Tuning an antibody Fv against a peptidoglycan-associated lipoprotein

The target, a peptidoglycan-associated lipoprotein from Acidobacteriota: MRVSKSLTPLSLSALLAVGLGVACSKPKPAPAPAPAPAPAPVAAPAPAPAPAGPTAEELAQQRRDAEMKQYAADKAAALKNIHFDFDKSDIMESDRPTLQGIADFMKKYSDVKIQVAGNCDERGTNEYNLALGNRRAAAALDYLKGLGVDESRVSTISYGKEKPLCSDSNEACWSQNRRDEFTATTEHVAQ

The starting Fv: VH: QVHLVQSGAEVKKPGASVKVSCKASGYTSPDNLIHWVRQAPGQRLEWMGWIQVGEGKARYSQKFQDRVTITRDTSASTAYMELSSLRSEDTAVYYCALQRIGEGIDTLDIWGQGTMVTVSS VL: DIVMTQSPDSLAVSLGERATINCKSSQNLLDIYSQKNYLAWYQQKPGQPPKLLFYWASTRASGVPDRFSGSGSGTDFTLTISSLQAEDVAVYYCHQYYALPQTFGGGTKVEIK

In silico complex, binder last:
Amino acid sequence: MRVSKSLTPLSLSALLAVGLGVACSKPKPAPAPAPAPAPAPVAAPAPAPAPAGPTAEELAQQRRDAEMKQYAADKAAALKNIHFDFDKSDIMESDRPTLQGIADFMKKYSDVKIQVAGNCDERGTNEYNLALGNRRAAAALDYLKGLGVDESRVSTISYGKEKPLCSDSNEACWSQNRRDEFTATTEHVAQ
Amino acid sequence: QVHLVQSGAEVKKPGASVKVSCKASGYTSPDNLIHWVRQAPGQRLEWMGWIQVGEGKARYSQKFQDRVTITRDTSASTAYMELSSLRSEDTAVYYCALQRIGEGIDTLDIWGQGTMVTVSS
Amino acid sequence: DIVMTQSPDSLAVSLGERATINCKSSQNLLDIYSQKNYLAWYQQKPGQPPKLLFYWASTRASGVPDRFSGSGSGTDFTLTISSLQAEDVAVYYCHQYYALPQTFGGGTKVEIK
Repeated sequence: MRVSKSLTPLSLSALLAVGLGVACSKPKPAPAPAPAPAPAPVAAPAPAPAPAGPTAEELAQQRRDAEMKQYAADKAAALKNIHFDFDKSDIMESDRPTLQGIADFMKKYSDVKIQVAGNCDERGTNEYNLALGNRRAAAALDYLKGLGVDESRVSTISYGKEKPLCSDSNEACWSQNRRDEFTATTEHVAQ
Repeated sequence: QVHLVQSGAEVKKPGASVKVSCKASGYTSPDNLIHWVRQAPGQRLEWMGWIQVGEGKARYSQKFQDRVTITRDTSASTAYMELSSLRSEDTAVYYCALQRIGEGIDTLDIWGQGTMVTVSS
Repeated sequence: DIVMTQSPDSLAVSLGERATINCKSSQNLLDIYSQKNYLAWYQQKPGQPPKLLFYWASTRASGVPDRFSGSGSGTDFTLTISSLQAEDVAVYYCHQYYALPQTFGGGTKVEIK
């Protein structure tokens, strides 16, 4: 903690500006020695340079940093998984708000591109599930196009059953694996 | 139409092994699962495991995992269940059942006729 | 393991009358994402394999007469035969396929009174 209060007491200048009375009619005294030079005025200490406020460049960087922080938050809120019934690629009614949120996010950040990754549970062959994952990713792409997203901003891939979120042999796990994941492949850049 | 035809009845002594076959006629997809389910006389059905036909990956009930082996021969359209170290309580009808991937049904709609396995001294 | 409990163990019903079979699971069989219950019903006659009647609790399998209905959700399920016919004499099993190992109920034997 720097608490520095420097109160220099003003030196009492006892030098009276009152000159002795002038005796105009008396040329008698030898000239008095020249008065000692007045002490140089006590210069106030040079003020410490005030801390400069942020430069225009520093303010611009702060704005870009805040925008990138908001982008990261918006991305995390929007890019949520959607899920599918066993052996189906139809968009579930309960996931329509998620897809709307993704579309709104992409409208807000027009430079962003995303990838949709289709995924399946463990049942069936790798080949079958690669095709099913492709259909799941394509269904999400088609839905986003219907919401006004330019398809050139969305790529698709299928991982089939090769990237499970869990390996338990129950519907709680299988239903989590039946999903599309959304990732940004071109991130927003603040100008 | 898909049918499952199982091997015939077997009589075994305690300590022996049995291998039951399940042949799919009209079987069209390697994506499917073949399940094995047994039923002791007058008892409920008991799930033993499944095999994913195309890749040969099997999953077992923990109760049977150290004694059961489920295999397949894709060229013969046949699944097999082998149960070792047989005991009298293994006396049951053994069924195979098909879970068809790609048909939208996620449970067992096609069953074999069953194979009676009798374990007696 | 998910335990499946059926009641009653046996049921005698007059021809043309209603038969009601209950099944209770030890765990919730409803998946929140699919909004489906992973429960099936089977009919089994002597010397025959099980025949699928319903899956997803209430979805009718092909060829199942309209007098059969499946209902319920979560942990409590019902199979109903609205007007019992002679050919409906069988043992009925519920089956959960929510989790491995898959498990079956103890069965309900339906007879003509």

Numbering runs sequentially along each chain, so these are not standard antibody positions. The heavy chain covers the target's Phe86 and Asp87, the stretch from Glu122 to Tyr128, and Lys161. The light chain meets the target's His83, Asp85 and the stretch from Ser169 to Gln176, which runs from a loop into a helix. All structures and effects here come from a prediction model, and real binding may differ.

Design 1: heavy-chain Ile105→Ser. Predicted affinity decreases relative to the starting Fv, the current lead. The isoleucine only grazes target Phe86, and serine makes no consistent target contact. So little is lost directly that the bulkier side chain may matter more for supporting CDR-H3.

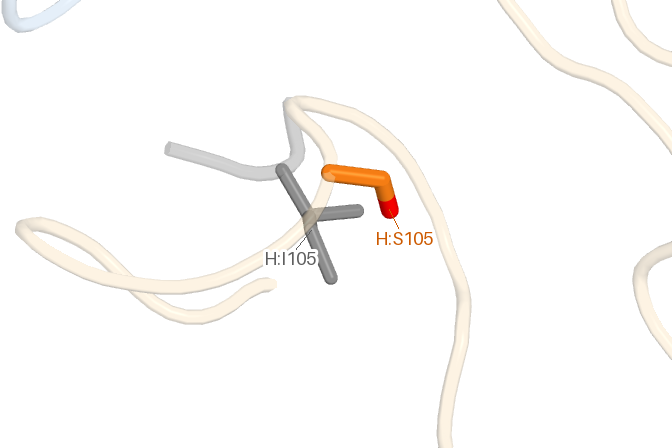
Heavy-chain Ile105→Ser, with no target residue near enough to draw; close-ups show old side chains in gray, new ones in orange and target residues in blue. In every panel, a dashed line is a polar contact in that particular model; the text follows the consensus of the predictions, so the two can differ.

Design 2: heavy-chain Glu103→His + light-chain Tyr98→Arg. This pair underperforms in silico. Both positions keep their backbone hydrogen bonds, to target Asp87 and Glu171 respectively. Arginine still rests against Glu171 but forms no salt bridge, and it gives up the tyrosine's packing on target Asn170. That loss may contribute, though the histidine could too.

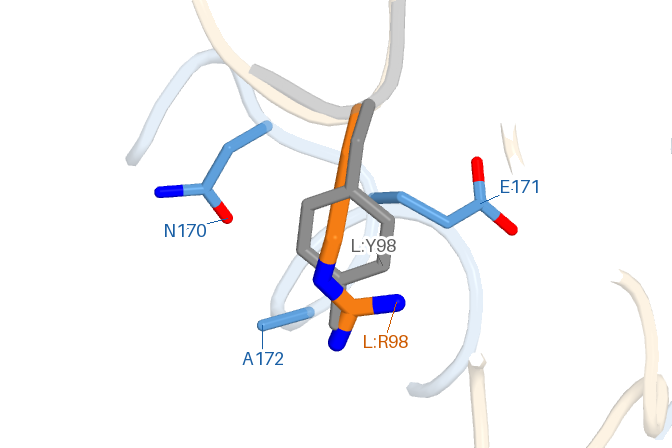
Light-chain Tyr98→Arg beside target Asn170, Glu171 and Ala172.

Design 3: heavy-chain Glu55→Arg + light-chain Tyr33→Trp. Predicted affinity decreases sharply, and the model cannot place the Fv reliably. In the current lead, the glutamate hydrogen-bonds to target Asn126 and pairs with Lys161, while the tyrosine lies against target His83, Ser175 and Gln176. Arginine would put a positive charge near the lysine and tryptophan might crowd its site, so either could be responsible.

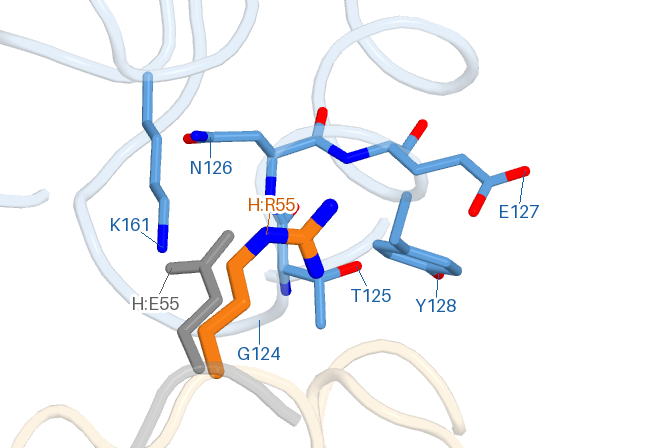
Heavy-chain Glu55→Arg, overlaid on the earlier pose near target Thr125, Asn126 and Lys161.

Design 4: heavy-chain Leu33→Gln + light-chain Tyr33→Thr. Predicted affinity increases, and this becomes the current lead. Glutamine keeps the leucine's packing on target Arg123 and adds a hydrogen bond to the Gly124 backbone. Threonine stays against target His83 and Ser175, and hydrogen-bonds to Gln176 where tyrosine only packed. Both seem to suit their polar surroundings, but the credit cannot be split.

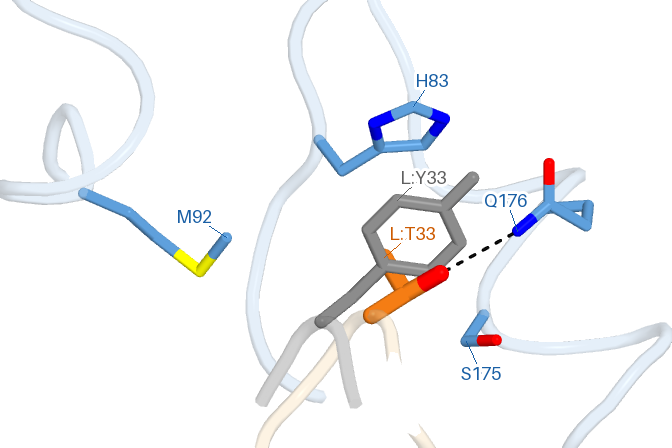
Light-chain Tyr33→Thr among target His83, Met92, Ser175 and Gln176.

Design 5: heavy-chain Gly104→Phe + light-chain Ala99→Leu. In silico, the result underperforms the current lead. Phenylalanine lies on target Asp87 and Lys88, but the backbone hydrogen bonds from heavy-chain positions 103 and 104 to Asp87 disappear. Leucine packs on target Asn170 as alanine did, while neighboring light-chain Leu100 loses its backbone bond to target Ser169. The added bulk apparently does not pay for the disturbed loops.

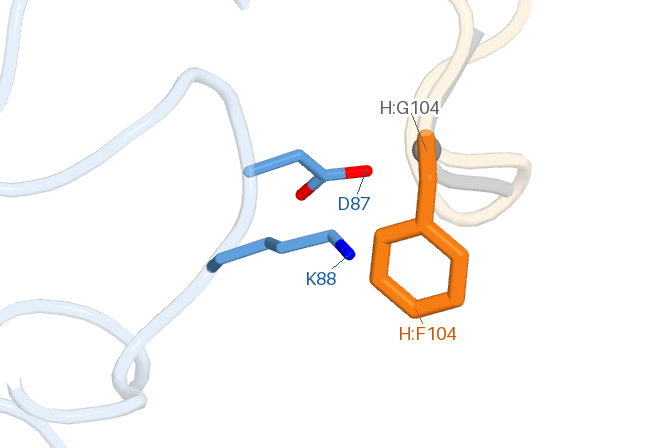
Heavy-chain Gly104→Phe next to target Asp87 and Lys88.

Design 6: heavy-chain Asp106→Thr. There is a large decrease in predicted affinity. Threonine packs on target Phe86 just as aspartate does, and the only visible loss is heavy-chain Gln33's contact with target Arg123. The contacts do not account for a drop this size; perhaps the aspartate helps shape CDR-H3.

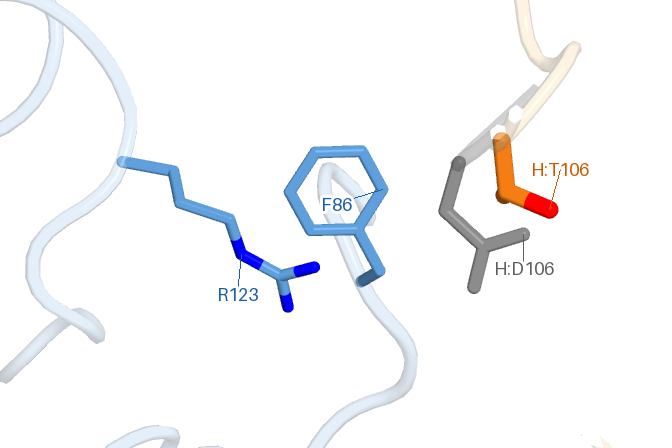
Heavy-chain Asp106→Thr with target Phe86 and Arg123.

Design 7: light-chain Ser34→Asn + Lys36→Asn. The pair underperforms badly in silico. Asn34 gains a hydrogen bond to target Asp85, which the serine only brushed. However, Asn36 scarcely reaches Asp85, so the lysine's salt bridge is gone, and light-chain Thr33 slips off target Ser175. A neutral hydrogen bond is probably a poor substitute for that charge pair.

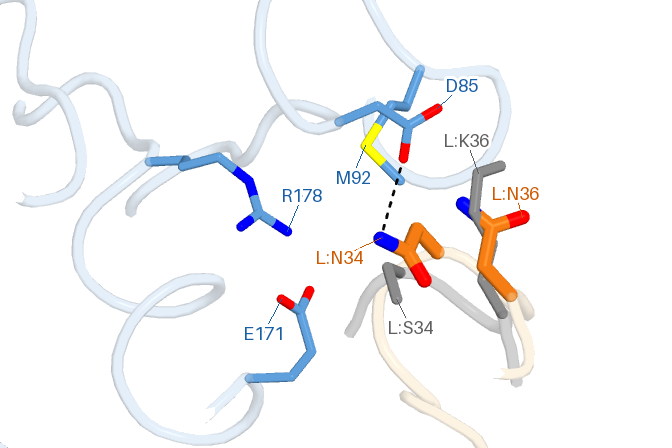
Light-chain Ser34→Asn + Lys36→Asn near target Asp85, Glu171 and Arg178.

Design 8: heavy-chain Gly102→Phe. Predicted affinity decreases steeply, with no dependable binding pose. The glycine hydrogen-bonds to target Asp87 through its backbone, which brings this part of CDR-H3 close to the surface. A phenyl ring probably cannot fit without rearranging the loop.

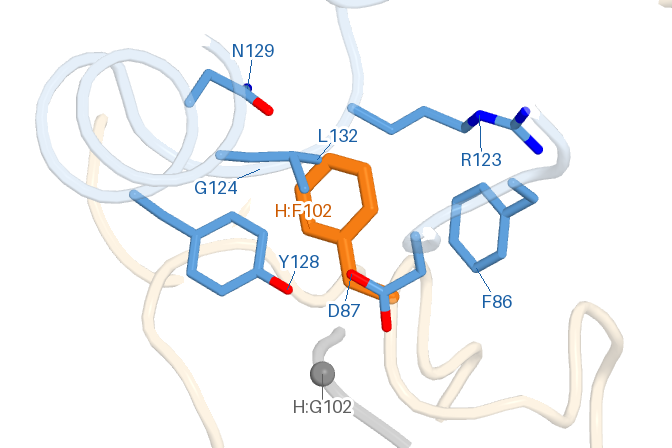
Heavy-chain Gly102→Phe, overlaid on the earlier pose near target Phe86, Asp87 and Tyr128.

Design 9: heavy-chain Ile101→Lys. This change underperforms by a wide margin in silico, and the Fv's placement becomes uncertain. Isoleucine packs against the rings of target Phe86 and Tyr128. Lysine would bring a charge into that aromatic patch, close to target Arg123, which likely makes it a poor fit.

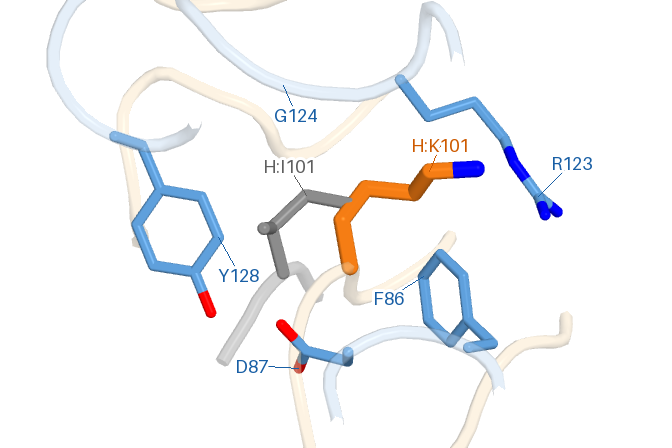
Heavy-chain Ile101→Lys, overlaid on the earlier pose near target Phe86, Arg123 and Tyr128.

Design 10: light-chain Thr33→Ser + Tyr98→Ala. A large decrease in predicted affinity follows, and no trustworthy pose emerges. Both changes trim side chains. Serine lacks the methyl group of a threonine that packs on target His83 and Ser175, and alanine removes the ring covering target Asn170 and Glu171. Lost packing is a plausible cause at either site.

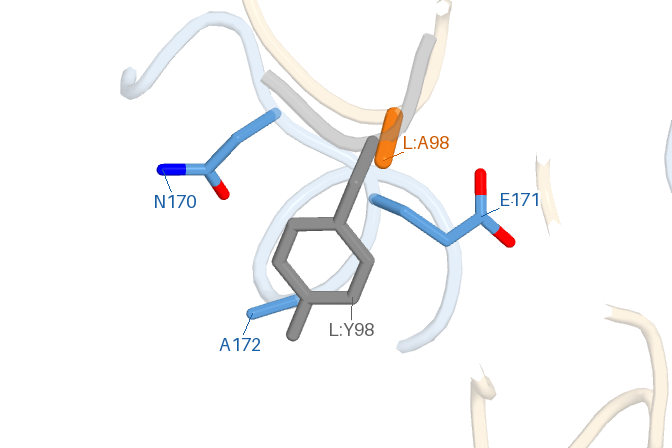
Light-chain Tyr98→Ala beside target Asn170, Glu171 and Ala172.

Design 11: light-chain Tyr98→Met + Leu100→Asn. This one falls far short of the current lead in silico. Methionine keeps the backbone bond and packing with target Glu171 but lets go of Asn170. Asparagine hydrogen-bonds to the target's Ser169 backbone, yet loses the leucine's packing and backbone-to-backbone bond there. Heavy-chain Trp50 also comes away from target Arg123 and Trp174, suggesting that the disturbance spreads beyond CDR-L3.

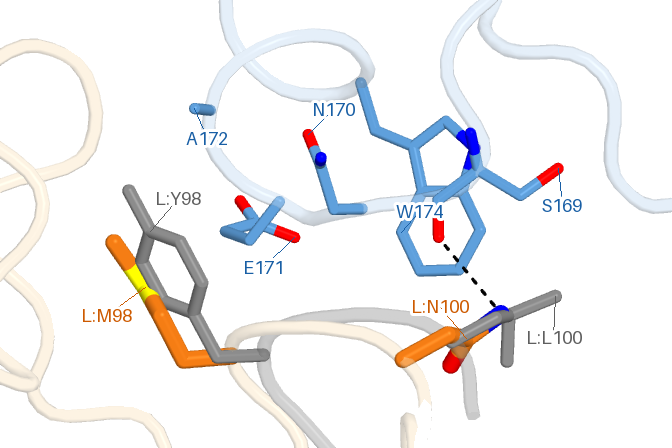
Light-chain Tyr98→Met + Leu100→Asn along target Ser169, Asn170, Glu171 and Trp174.

Design 12: heavy-chain Ile101→Tyr + Gly102→Phe. Predicted affinity decreases. Tyrosine keeps the contacts with target Phe86 and Tyr128, extends to Asp87, and hydrogen-bonds to the backbone of Arg123 and Gly124. Phenylalanine also packs on Tyr128, but heavy-chain positions 102 to 104 all lose their backbone bonds to Asp87. The drop is milder than with Gly102→Phe alone, so the tyrosine appears to compensate in part.

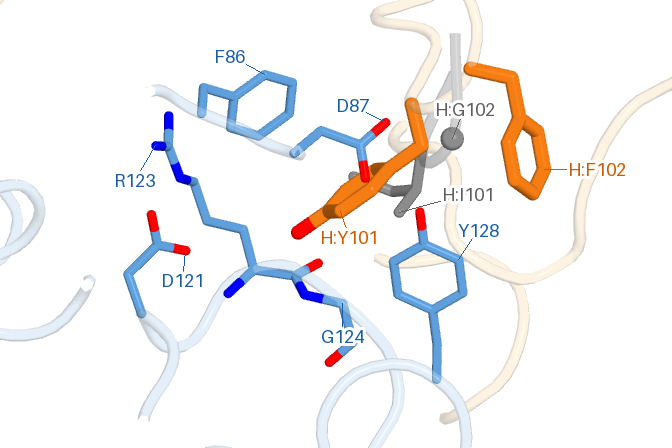
Heavy-chain Ile101→Tyr + Gly102→Phe with target Phe86, Asp87, Arg123, Gly124 and Tyr128.

Design 13: light-chain Asp31→Thr. It underperforms heavily in silico. The aspartate sits near the like charge of target Glu171, and threonine replaces that repulsion with a hydrogen bond. But the bond to target Ser175 is lost, and heavy-chain Gln33 and Ile101 lose their packing on target Arg123 and Phe86 respectively. The aspartate may help seat the whole Fv, so an awkward charge is not automatically worth removing.

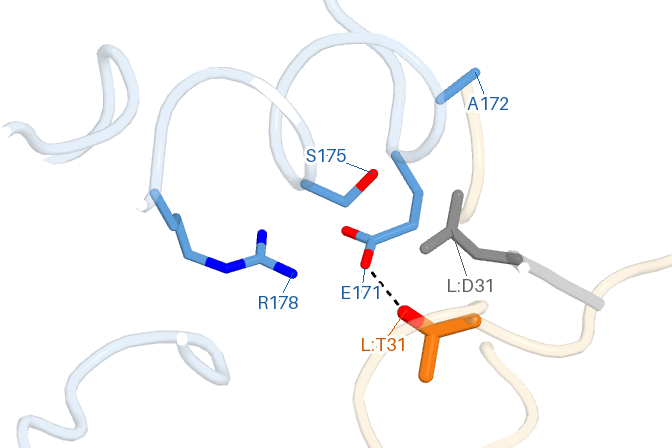
Light-chain Asp31→Thr near target Glu171, Ser175 and Arg178.

Design 14: heavy-chain Glu55→Leu. Predicted affinity decreases greatly, and the model settles on no convincing pose. Leucine might still pack on target Thr125, but its side chain can neither hydrogen-bond to the Asn126 backbone nor pair with Lys161. Taken with design 3, this suggests that the carboxylate itself matters.

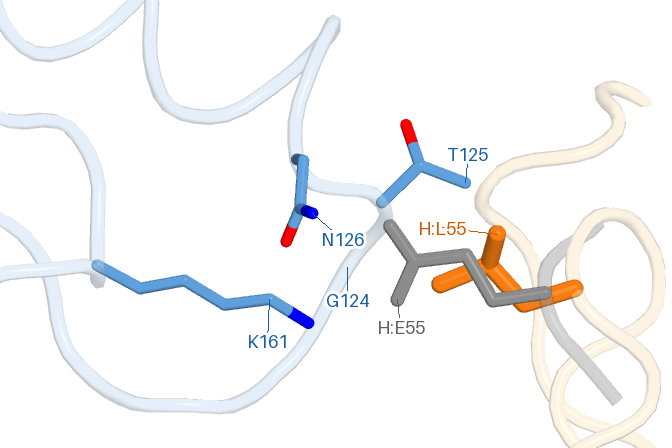
Heavy-chain Glu55→Leu with target Thr125, Asn126 and Lys161.

Design 15: light-chain Ala99→Asp. This change outperforms the current lead in silico and is carried forward. Aspartate keeps the packing on target Asn170 and adds a hydrogen bond to it, which neither alanine nor leucine can offer through its side chain. Light-chain Tyr98 also picks up target Ala172. The gains seem to outweigh the loss of heavy-chain Trp50's packing on target Arg123 and of the backbone bonds from heavy-chain Gly104 to target Asp87 and light-chain Leu100 to target Ser169.

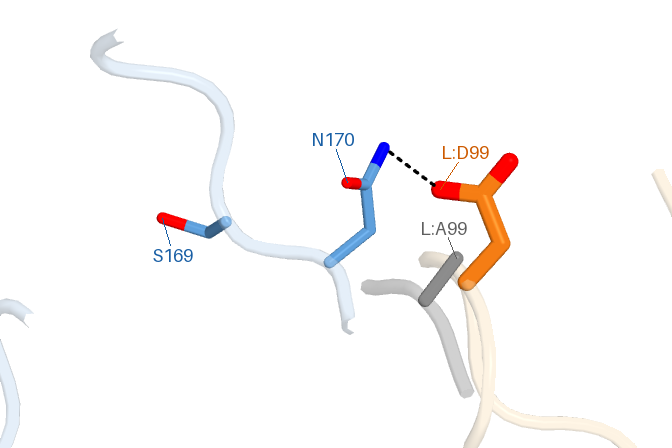
Light-chain Ala99→Asp next to target Ser169 and Asn170.

Design 16: heavy-chain Gln33→Trp + light-chain Thr33→Ser. The decrease in predicted affinity is large, and the pose is unreliable. Tryptophan may be too bulky where glutamine rests on target Arg123, and serine offers less surface to target His83 and Ser175. Thr33→Ser also appears in design 10, which makes it suspect, but it is never tested alone.

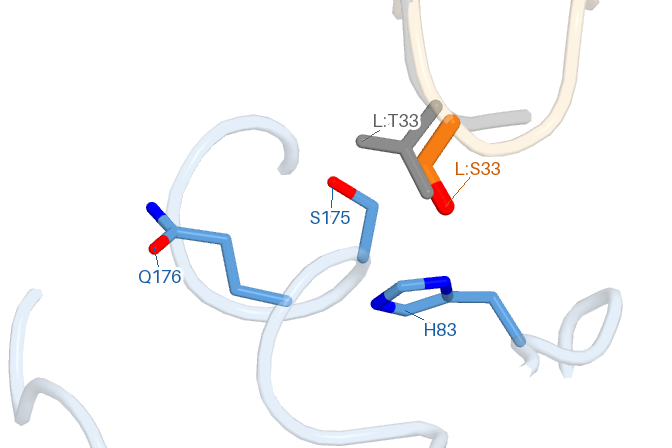
Light-chain Thr33→Ser among target His83, Ser175 and Gln176.

Design 17: heavy-chain Arg59→Phe + light-chain Tyr38→Glu. The combination strongly underperforms in silico. The pose shifts, and neither new residue holds a lasting target contact. Gone are the arginine's salt bridge with target Glu122 and hydrogen bond to Ser169, along with the tyrosine's hydrogen bond and packing on target Glu171. A glutamate there would also be expected to repel Glu171.

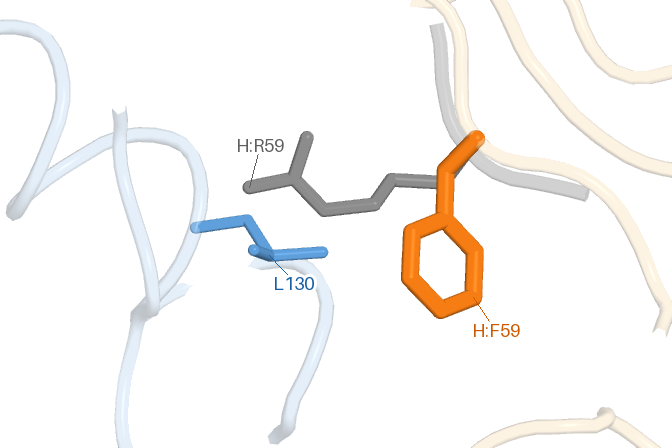
Heavy-chain Arg59→Phe with target Leu130, the earlier binder overlaid on the new pose.

The best overall is design 15, carrying heavy-chain Leu33→Gln + light-chain Tyr33→Thr + light-chain Ala99→Asp. Its predicted affinity exceeds that of the starting Fv, and the modelled interface is moderately confident. The hydrogen bond from heavy-chain Gln33 to target Gly124, seen in design 4, is absent from this model.

Its sequence: VH: QVHLVQSGAEVKKPGASVKVSCKASGYTSPDNQIHWVRQAPGQRLEWMGWIQVGEGKARYSQKFQDRVTITRDTSASTAYMELSSLRSEDTAVYYCALQRIGEGIDTLDIWGQGTMVTVSS VL: DIVMTQSPDSLAVSLGERATINCKSSQNLLDITSQKNYLAWYQQKPGQPPKLLFYWASTRASGVPDRFSGSGSGTDFTLTISSLQAEDVAVYYCHQYYDLPQTFGGGTKVEIK

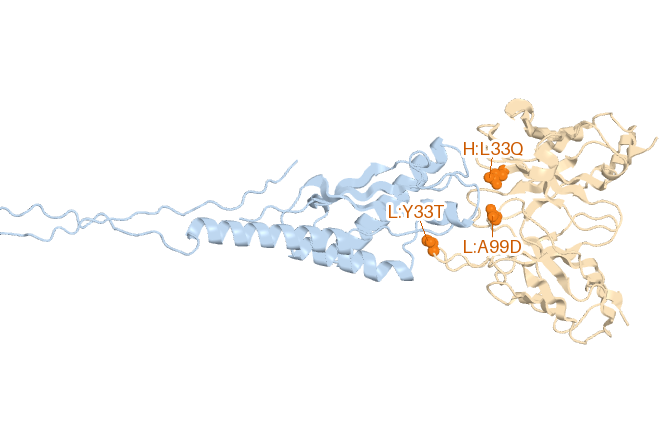
The final complex, with the target in pale blue, the Fv in pale orange and side chains that differ from the start as orange spheres.

So what does this target want? On the heavy chain, the predictions favor an acid at 55 for target Asn126 and Lys161, an uncharged packing residue at 101 for target Phe86 and Tyr128, and glycine at 102 so the backbone can reach target Asp87. They also favor keeping heavy-chain Ile105 and Asp106 and light-chain Asp31, although direct contacts explain these less well.

The predicted gains come from modest polar side chains that keep existing packing and can hydrogen-bond: light-chain Asp99 at target Asn170 and, as a pair, heavy-chain Gln33 at target Arg123 with light-chain Thr33 at target Gln176. Paired changes give weaker support for keeping heavy-chain Arg59 and light-chain Lys36 opposite target Glu122 and Asp85, and light-chain Tyr38, Tyr98 and Leu100 against target Ser169 to Glu171.

The predictions argue against breaking those salt bridges, putting a positive charge at heavy-chain 101, replacing the CDR-H3 glycines at 102 and 104 with large rings, and trimming the side chains that pack on the target's Ser169 to Gln176 stretch without gaining a contact in return.